Researcher: This site mixes basic and acidic side chains with exposed hydrophobic ones, so a binder has to cover the greasy surface without stranding a charge. The target is a Bacillus protein containing an AbrB/MazE/SpoVT family DNA-binding domain, and the binder is an antibody Fv, numbered sequentially along each chain.

Target: MTIIKKIDKNGQITIPKDMLRELNFKDGLFVSVYRRQHLIIIEQKVNDAVSQCVLRNGRVSVPVELRYLLKIDNFTRLEVNVCLSTQKVFIKPLLQ

Starting Fv: VH: QVQLQESGPGLVAPSQSLSITCTVSGFSLTSSVVNWVRQPPGKGLEWLGMIAPRGKTYYNSALKSRLSISKDNSKSQVFLKMNSLHTDDTARYYCARHNRSSSYYWGQGTTLTVSS VL: DIVLTQSPASLSASVGETVTITCRASGNNFVEIAWYQQKQGKSPQLLVYSNTKTADGVPSRFSGSGSGTQYSLKINSLQPEDFGSYYCQHHMSDYSTFGGGTKLEIK

Modeller: Every structure and outcome here is a prediction, with no measured affinity behind it.

Researcher: Which is predicted to bind more tightly, the starting design or light Glu32Arg/Asn51Asp?

Modeller: The starting design, by far. Light Glu32, in CDR-L1, forms salt bridges with target Arg36 and Lys88, while light Asn51, in CDR-L2, only grazes Arg36. The mutant has no reliable pose. Arginine facing positive charges probably repels, though the mutations aren't tested separately.

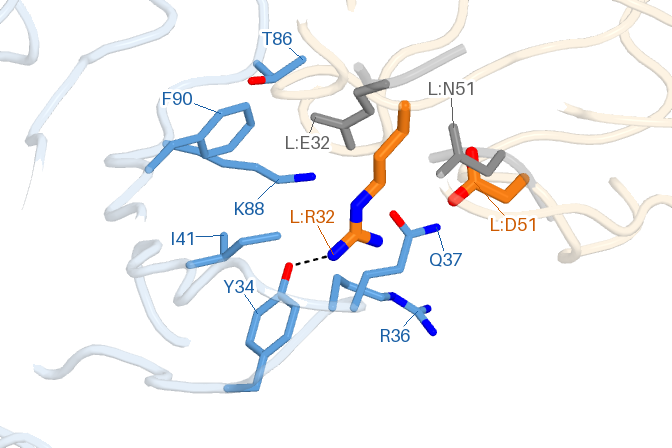
Light Glu32Arg/Asn51Asp near target Arg36 and Lys88, with old side chains gray, new ones orange and target residues blue. These views use one predicted model apiece and draw its polar contacts as dashes; a bond that most other predictions lack is treated as absent in the text.

Researcher: Would I regret ordering light Phe30Tyr?

Modeller: Probably; predicted binding gets worse. This CDR-L1 ring lies against target Leu39, Glu79, Asn81, Phe90 and Lys92. With tyrosine the complex becomes uncertain, perhaps because the snug, partly hydrophobic patch cannot accommodate a hydroxyl.

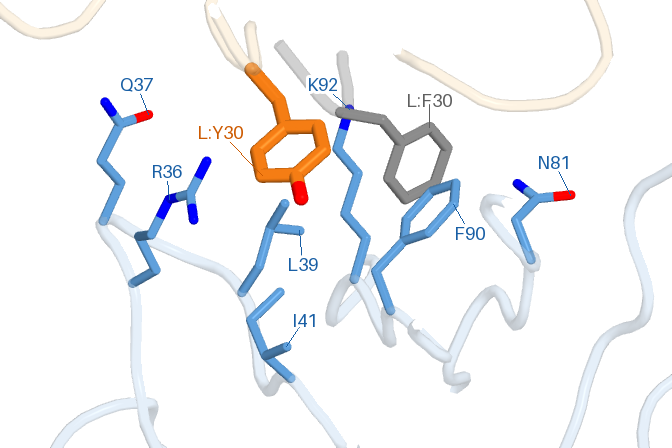
Light Phe30Tyr near target Leu39, Asn81 and Phe90.

Researcher: What is expected of heavy Val33Leu/Tyr58Trp with light Glu32Leu/Ser93Ala?

Modeller: Binding is likely much impaired, and no dependable pose emerges. Heavy Val33 in CDR-H1 and Tyr58 in CDR-H2 both touch target Leu84, so larger replacements may crowd it. Light Leu32 cannot make salt bridges, and light Ala93, in CDR-L3, lacks the hydroxyl of a serine that hydrogen-bonds to target Asn81 and Val82. Any of these could contribute.

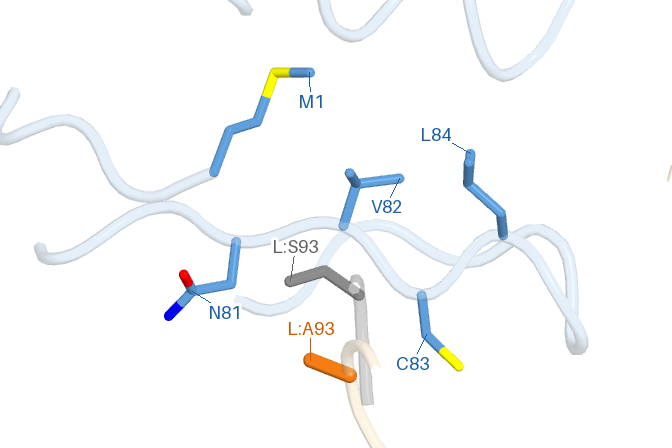
Light Ser93Ala near target Asn81 and Val82.

Researcher: Is light Asn29Gln an improvement?

Modeller: No, it's predicted to be on par. This CDR-L1 asparagine hydrogen-bonds to target Lys92, whereas the longer glutamine finds no lasting partner. Other hydrogen bonds come and go, so that one seems dispensable. The starting Fv remains the working design.

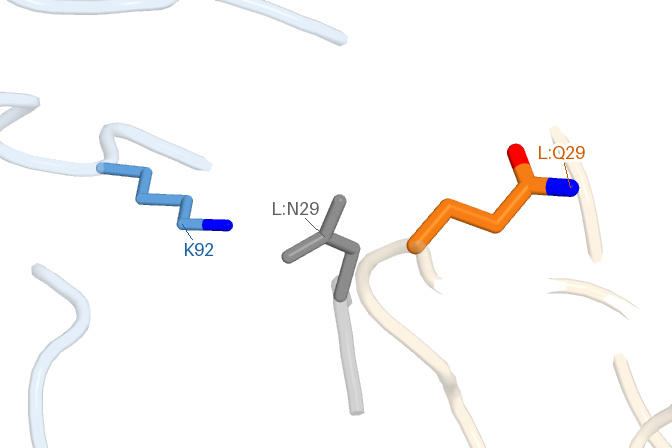
Light Asn29Gln beside target Lys92.

Researcher: Would heavy Ala52Leu/Arg54Lys with light Asn29Asp/Glu32His be preferred?

Modeller: No, the working design is predicted to bind far better, and the mutant cannot be placed with confidence. In CDR-H2, leucine adds bulk where heavy Ala52 skims target Glu22 and Leu84, and lysine keeps heavy Arg54's positive charge near target Arg21. Light Asp29 offers an acid to target Lys92, but light His32 removes the one serving target Arg36 and Lys88. I suspect that loss, without being able to isolate it.

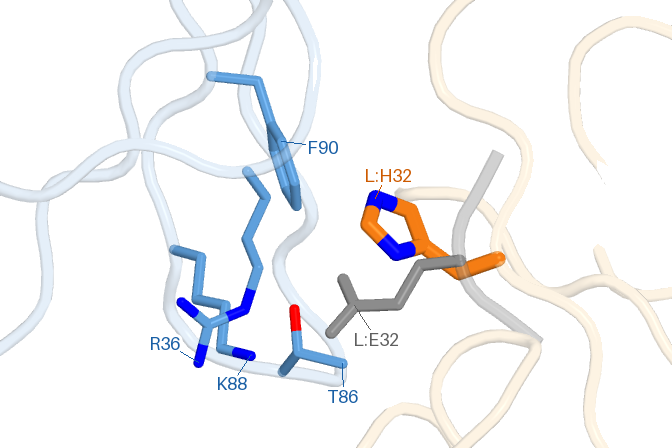
Light Glu32His near target Arg36 and Lys88.

Researcher: Between heavy Thr57Ala and the working design, which binds more tightly?

Modeller: The mutant, by a large predicted margin, so it becomes the working design. Neither residue at this CDR-H2 position keeps contact with the target. Neighbouring heavy Tyr58 gains a hydrogen bond to target Glu22, while heavy His98 loses its hold on target Ser85. The loop may settle differently, but the contacts don't explain so large a gain.

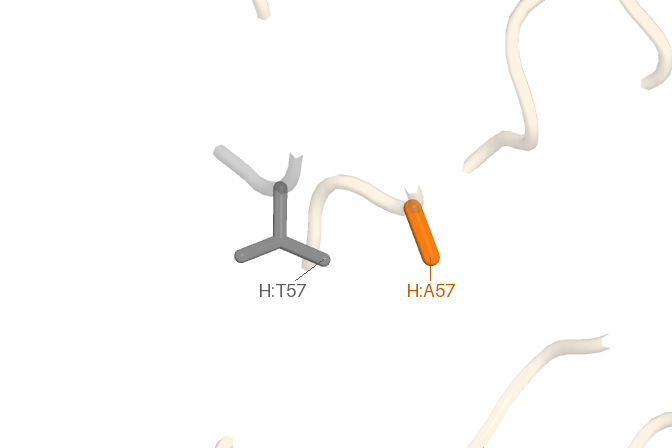
Heavy Thr57Ala, with no target residue close enough to draw.

Researcher: Is heavy Tyr58Leu with light Phe30Leu an order I'd regret?

Modeller: Probably; modelled binding is far worse. Heavy Leu58 cannot hydrogen-bond to target Glu22 and scarcely reaches Leu84. Light Leu30 still meets target Leu39, Asn81 and Phe90, but loses Glu79 and Lys92. Leucine seems a poor substitute for a broad ring, though I can't divide the loss between the positions.

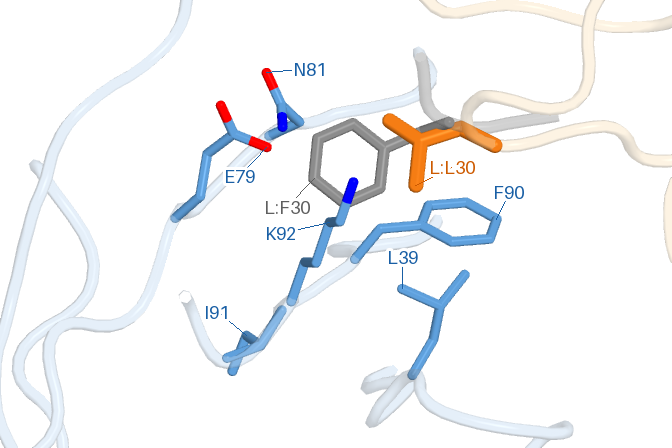
Light Phe30Leu among target Leu39, Glu79, Phe90 and Lys92.

Researcher: What is the expected outcome of heavy Ser31Asp/Ala52Ser?

Modeller: Binding is likely improved, and both mutations carry forward. Heavy Ser52 hydrogen-bonds to target Glu22, which alanine only brushed. In CDR-H1, heavy Asp31 keeps serine's backbone hydrogen bond to target Gln87. A small donor beside a carboxylate is a plausible explanation, although neither mutation is tested alone.

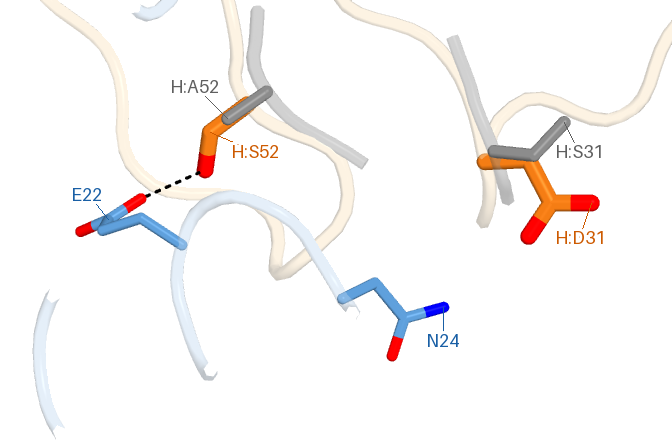
Heavy Ser31Asp/Ala52Ser near target Glu22 and Asn24.

Researcher: Does light Val31Leu improve on the working design?

Modeller: No, the two are level in the predictions, so valine stays. This CDR-L1 position hydrogen-bonds to target Arg36 through its own backbone, which leucine does equally well.

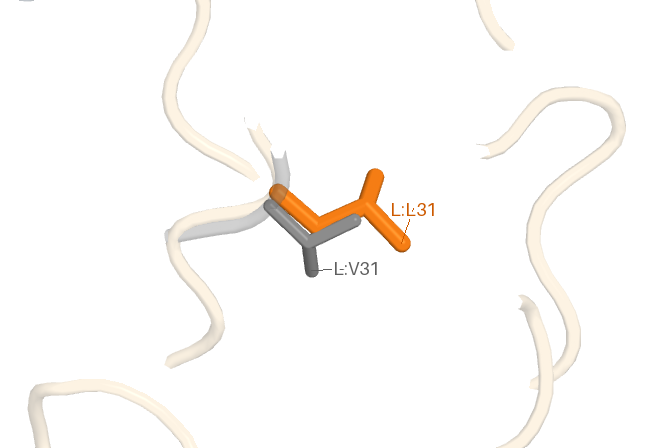
Light Val31Leu, with no target residue close enough to draw.

Researcher: Would you prefer heavy Pro53Ala with light Ser93Arg?

Modeller: No; neither design is expected to bind better, so these are left out. In CDR-H2, alanine skims target Glu22 and Leu23 as proline does. Light Arg93 trades hydrogen bonds to the backbone of target Met1 and Val82 for packing against Val82, and keeps the backbone pairing with Leu84. Heavy Ser52's bond to target Glu22 also goes, as do heavy backbone bonds to Gln87, without an evident net cost.

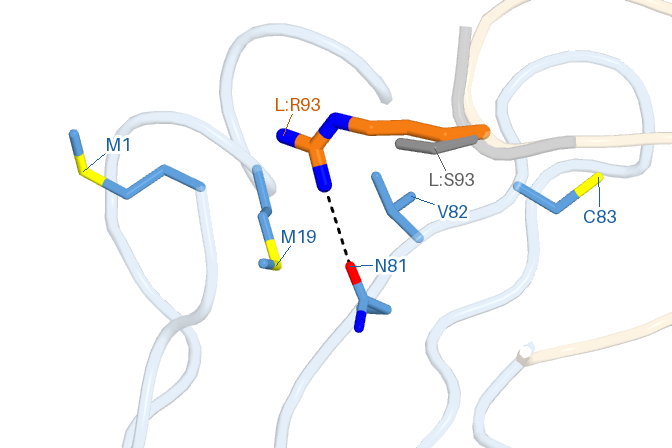
Light Ser93Arg near target Met1 and Val82.

Researcher: Which binds more tightly, light Asn29Asp by itself or the working design?

Modeller: Neither; their predicted binding looks equivalent, and asparagine stays. In this background neither side chain holds on to the target, so the added charge apparently has no steady partner.

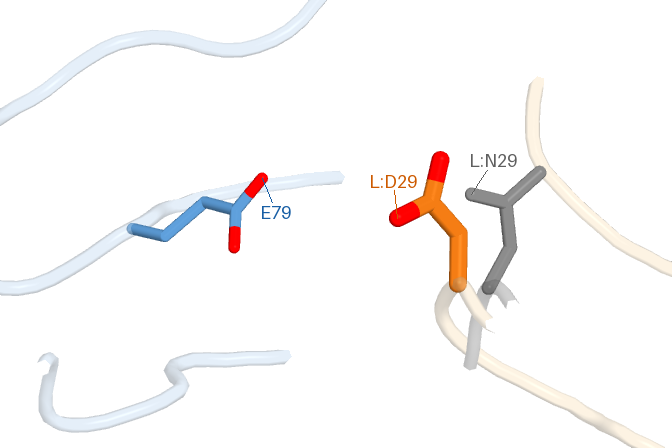
Light Asn29Asp near target Glu79.

Researcher: Would I regret heavy Lys56Asn/Arg100Gly with light Asn29Asp/Met92Tyr?

Modeller: No, predicted binding improves, and this becomes the working design. In CDR-H2, heavy Asn56 adds a hydrogen bond to target Glu22, where lysine only packed, although heavy Arg54 loses a salt bridge to it. In CDR-H3, heavy Gly100 replaces an arginine with no lasting contact and grazes target Glu43 and Thr86. Light Tyr92, in CDR-L3, remains peripheral near target Cys83, like methionine. Light Asp29 now hydrogen-bonds to target His38 and forms a salt bridge with Lys92. It was neutral alone, so any benefit from it seems to depend on its companions.

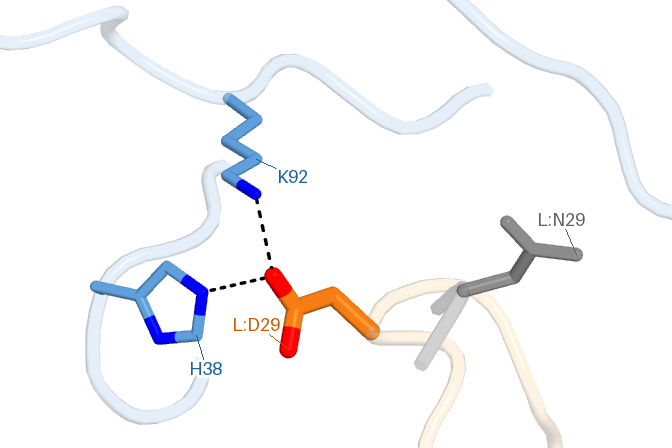
Light Asn29Asp with target His38 and Lys92.

Researcher: What should I expect from heavy Arg54Ala?

Modeller: Binding is likely comparable, so arginine stays. It rests against target Arg21 and Glu22, while alanine touches only Glu22. Lying between like and opposite charges, the long side chain may contribute little overall.

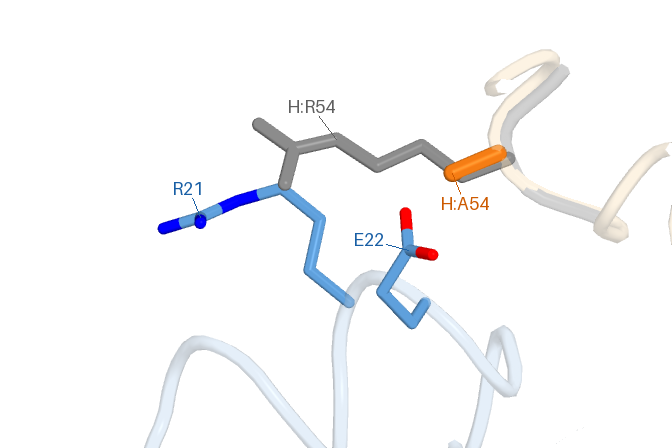
Heavy Arg54Ala beside target Arg21 and Glu22.

Researcher: Is heavy Pro53Trp with light Asp29Ile an improvement?

Modeller: No, it's a large step backward in predicted binding. Light Ile29 packs against target Thr2, Glu79, Asn81 and Lys92, but forfeits the salt bridge and the His38 hydrogen bond. Heavy Trp53 gives up proline's contact with target Leu23, bonding to the backbone of Arg21 and Glu22 instead. Meanwhile CDR-H1 loses its backbone bonds to target Asn24 and Gln87. The bulky ring may displace that loop, but either mutation could be responsible.

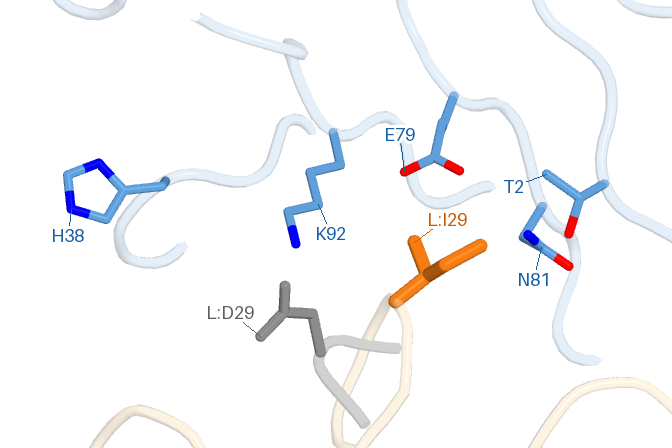
Light Asp29Ile near target His38, Glu79 and Lys92.

Researcher: Would light Asp94Thr be preferred for engaging the target?

Modeller: No; the predictions favor neither, and aspartate stays. Both residues only graze target Leu84 from CDR-L3. Heavy Val33 and Ser52 gain packing on that leucine, with no clear benefit.

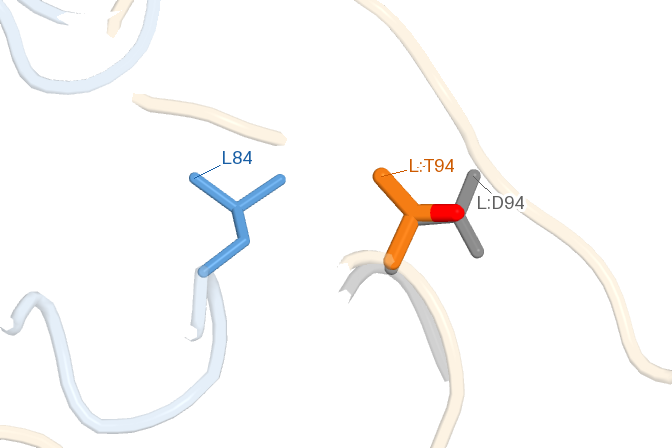
Light Asp94Thr near target Leu84.

Researcher: Which design comes out best overall?

Modeller: The one carrying heavy Ser31Asp/Ala52Ser/Lys56Asn/Thr57Ala/Arg100Gly and light Asn29Asp/Met92Tyr. It has a confidently modelled interface and is predicted to bind far better than the start.

Final Fv: VH: QVQLQESGPGLVAPSQSLSITCTVSGFSLTDSVVNWVRQPPGKGLEWLGMISPRGNAYYNSALKSRLSISKDNSKSQVFLKMNSLHTDDTARYYCARHNGSSSYYWGQGTTLTVSS VL: DIVLTQSPASLSASVGETVTITCRASGNDFVEIAWYQQKQGKSPQLLVYSNTKTADGVPSRFSGSGSGTQYSLKINSLQPEDFGSYYCQHHYSDYSTFGGGTKLEIK

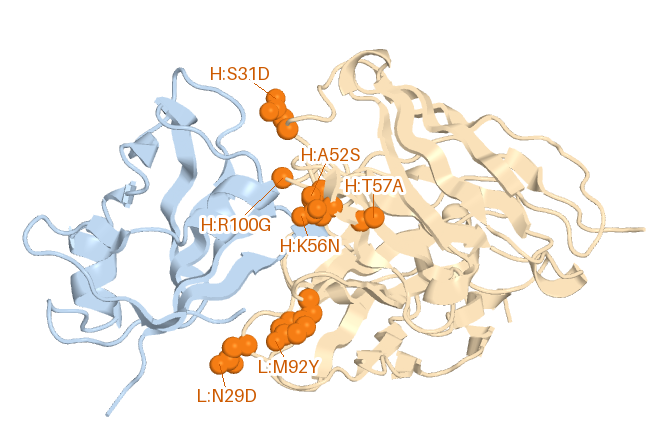
The whole final complex, with the target pale blue, the binder pale orange and side chains that differ from the start as orange spheres.

Researcher: What does this target want from a binder?

Modeller: On the light chain, the predictions favor phenylalanine at 30 against target Phe90 and its neighbours, and glutamate at 32 facing target Arg36 and Lys88. Aspartate at light 29 suits target His38 and Lys92 in the final background. On the heavy chain, they favor neutral hydrogen-bond donors around target Glu22, namely Ser52, Asn56 and Tyr58, whose ring also covers target Leu84. Heavy Ala57 is favored too, apparently indirectly. Backbone bonds from CDR-H1 to target Asn24 and Gln87, and from light Ser93 to target Leu84, round out the interface, while heavy 54 and light 31 and 94 tolerate the substitutions tried.

The predictions argue against tyrosine at light 30. They also discourage removing the acid at light 32, swapping the aromatic rings for leucine, putting isoleucine at light 29, or adding large side chains at heavy 52 and 53, though those warnings rest on combined mutations.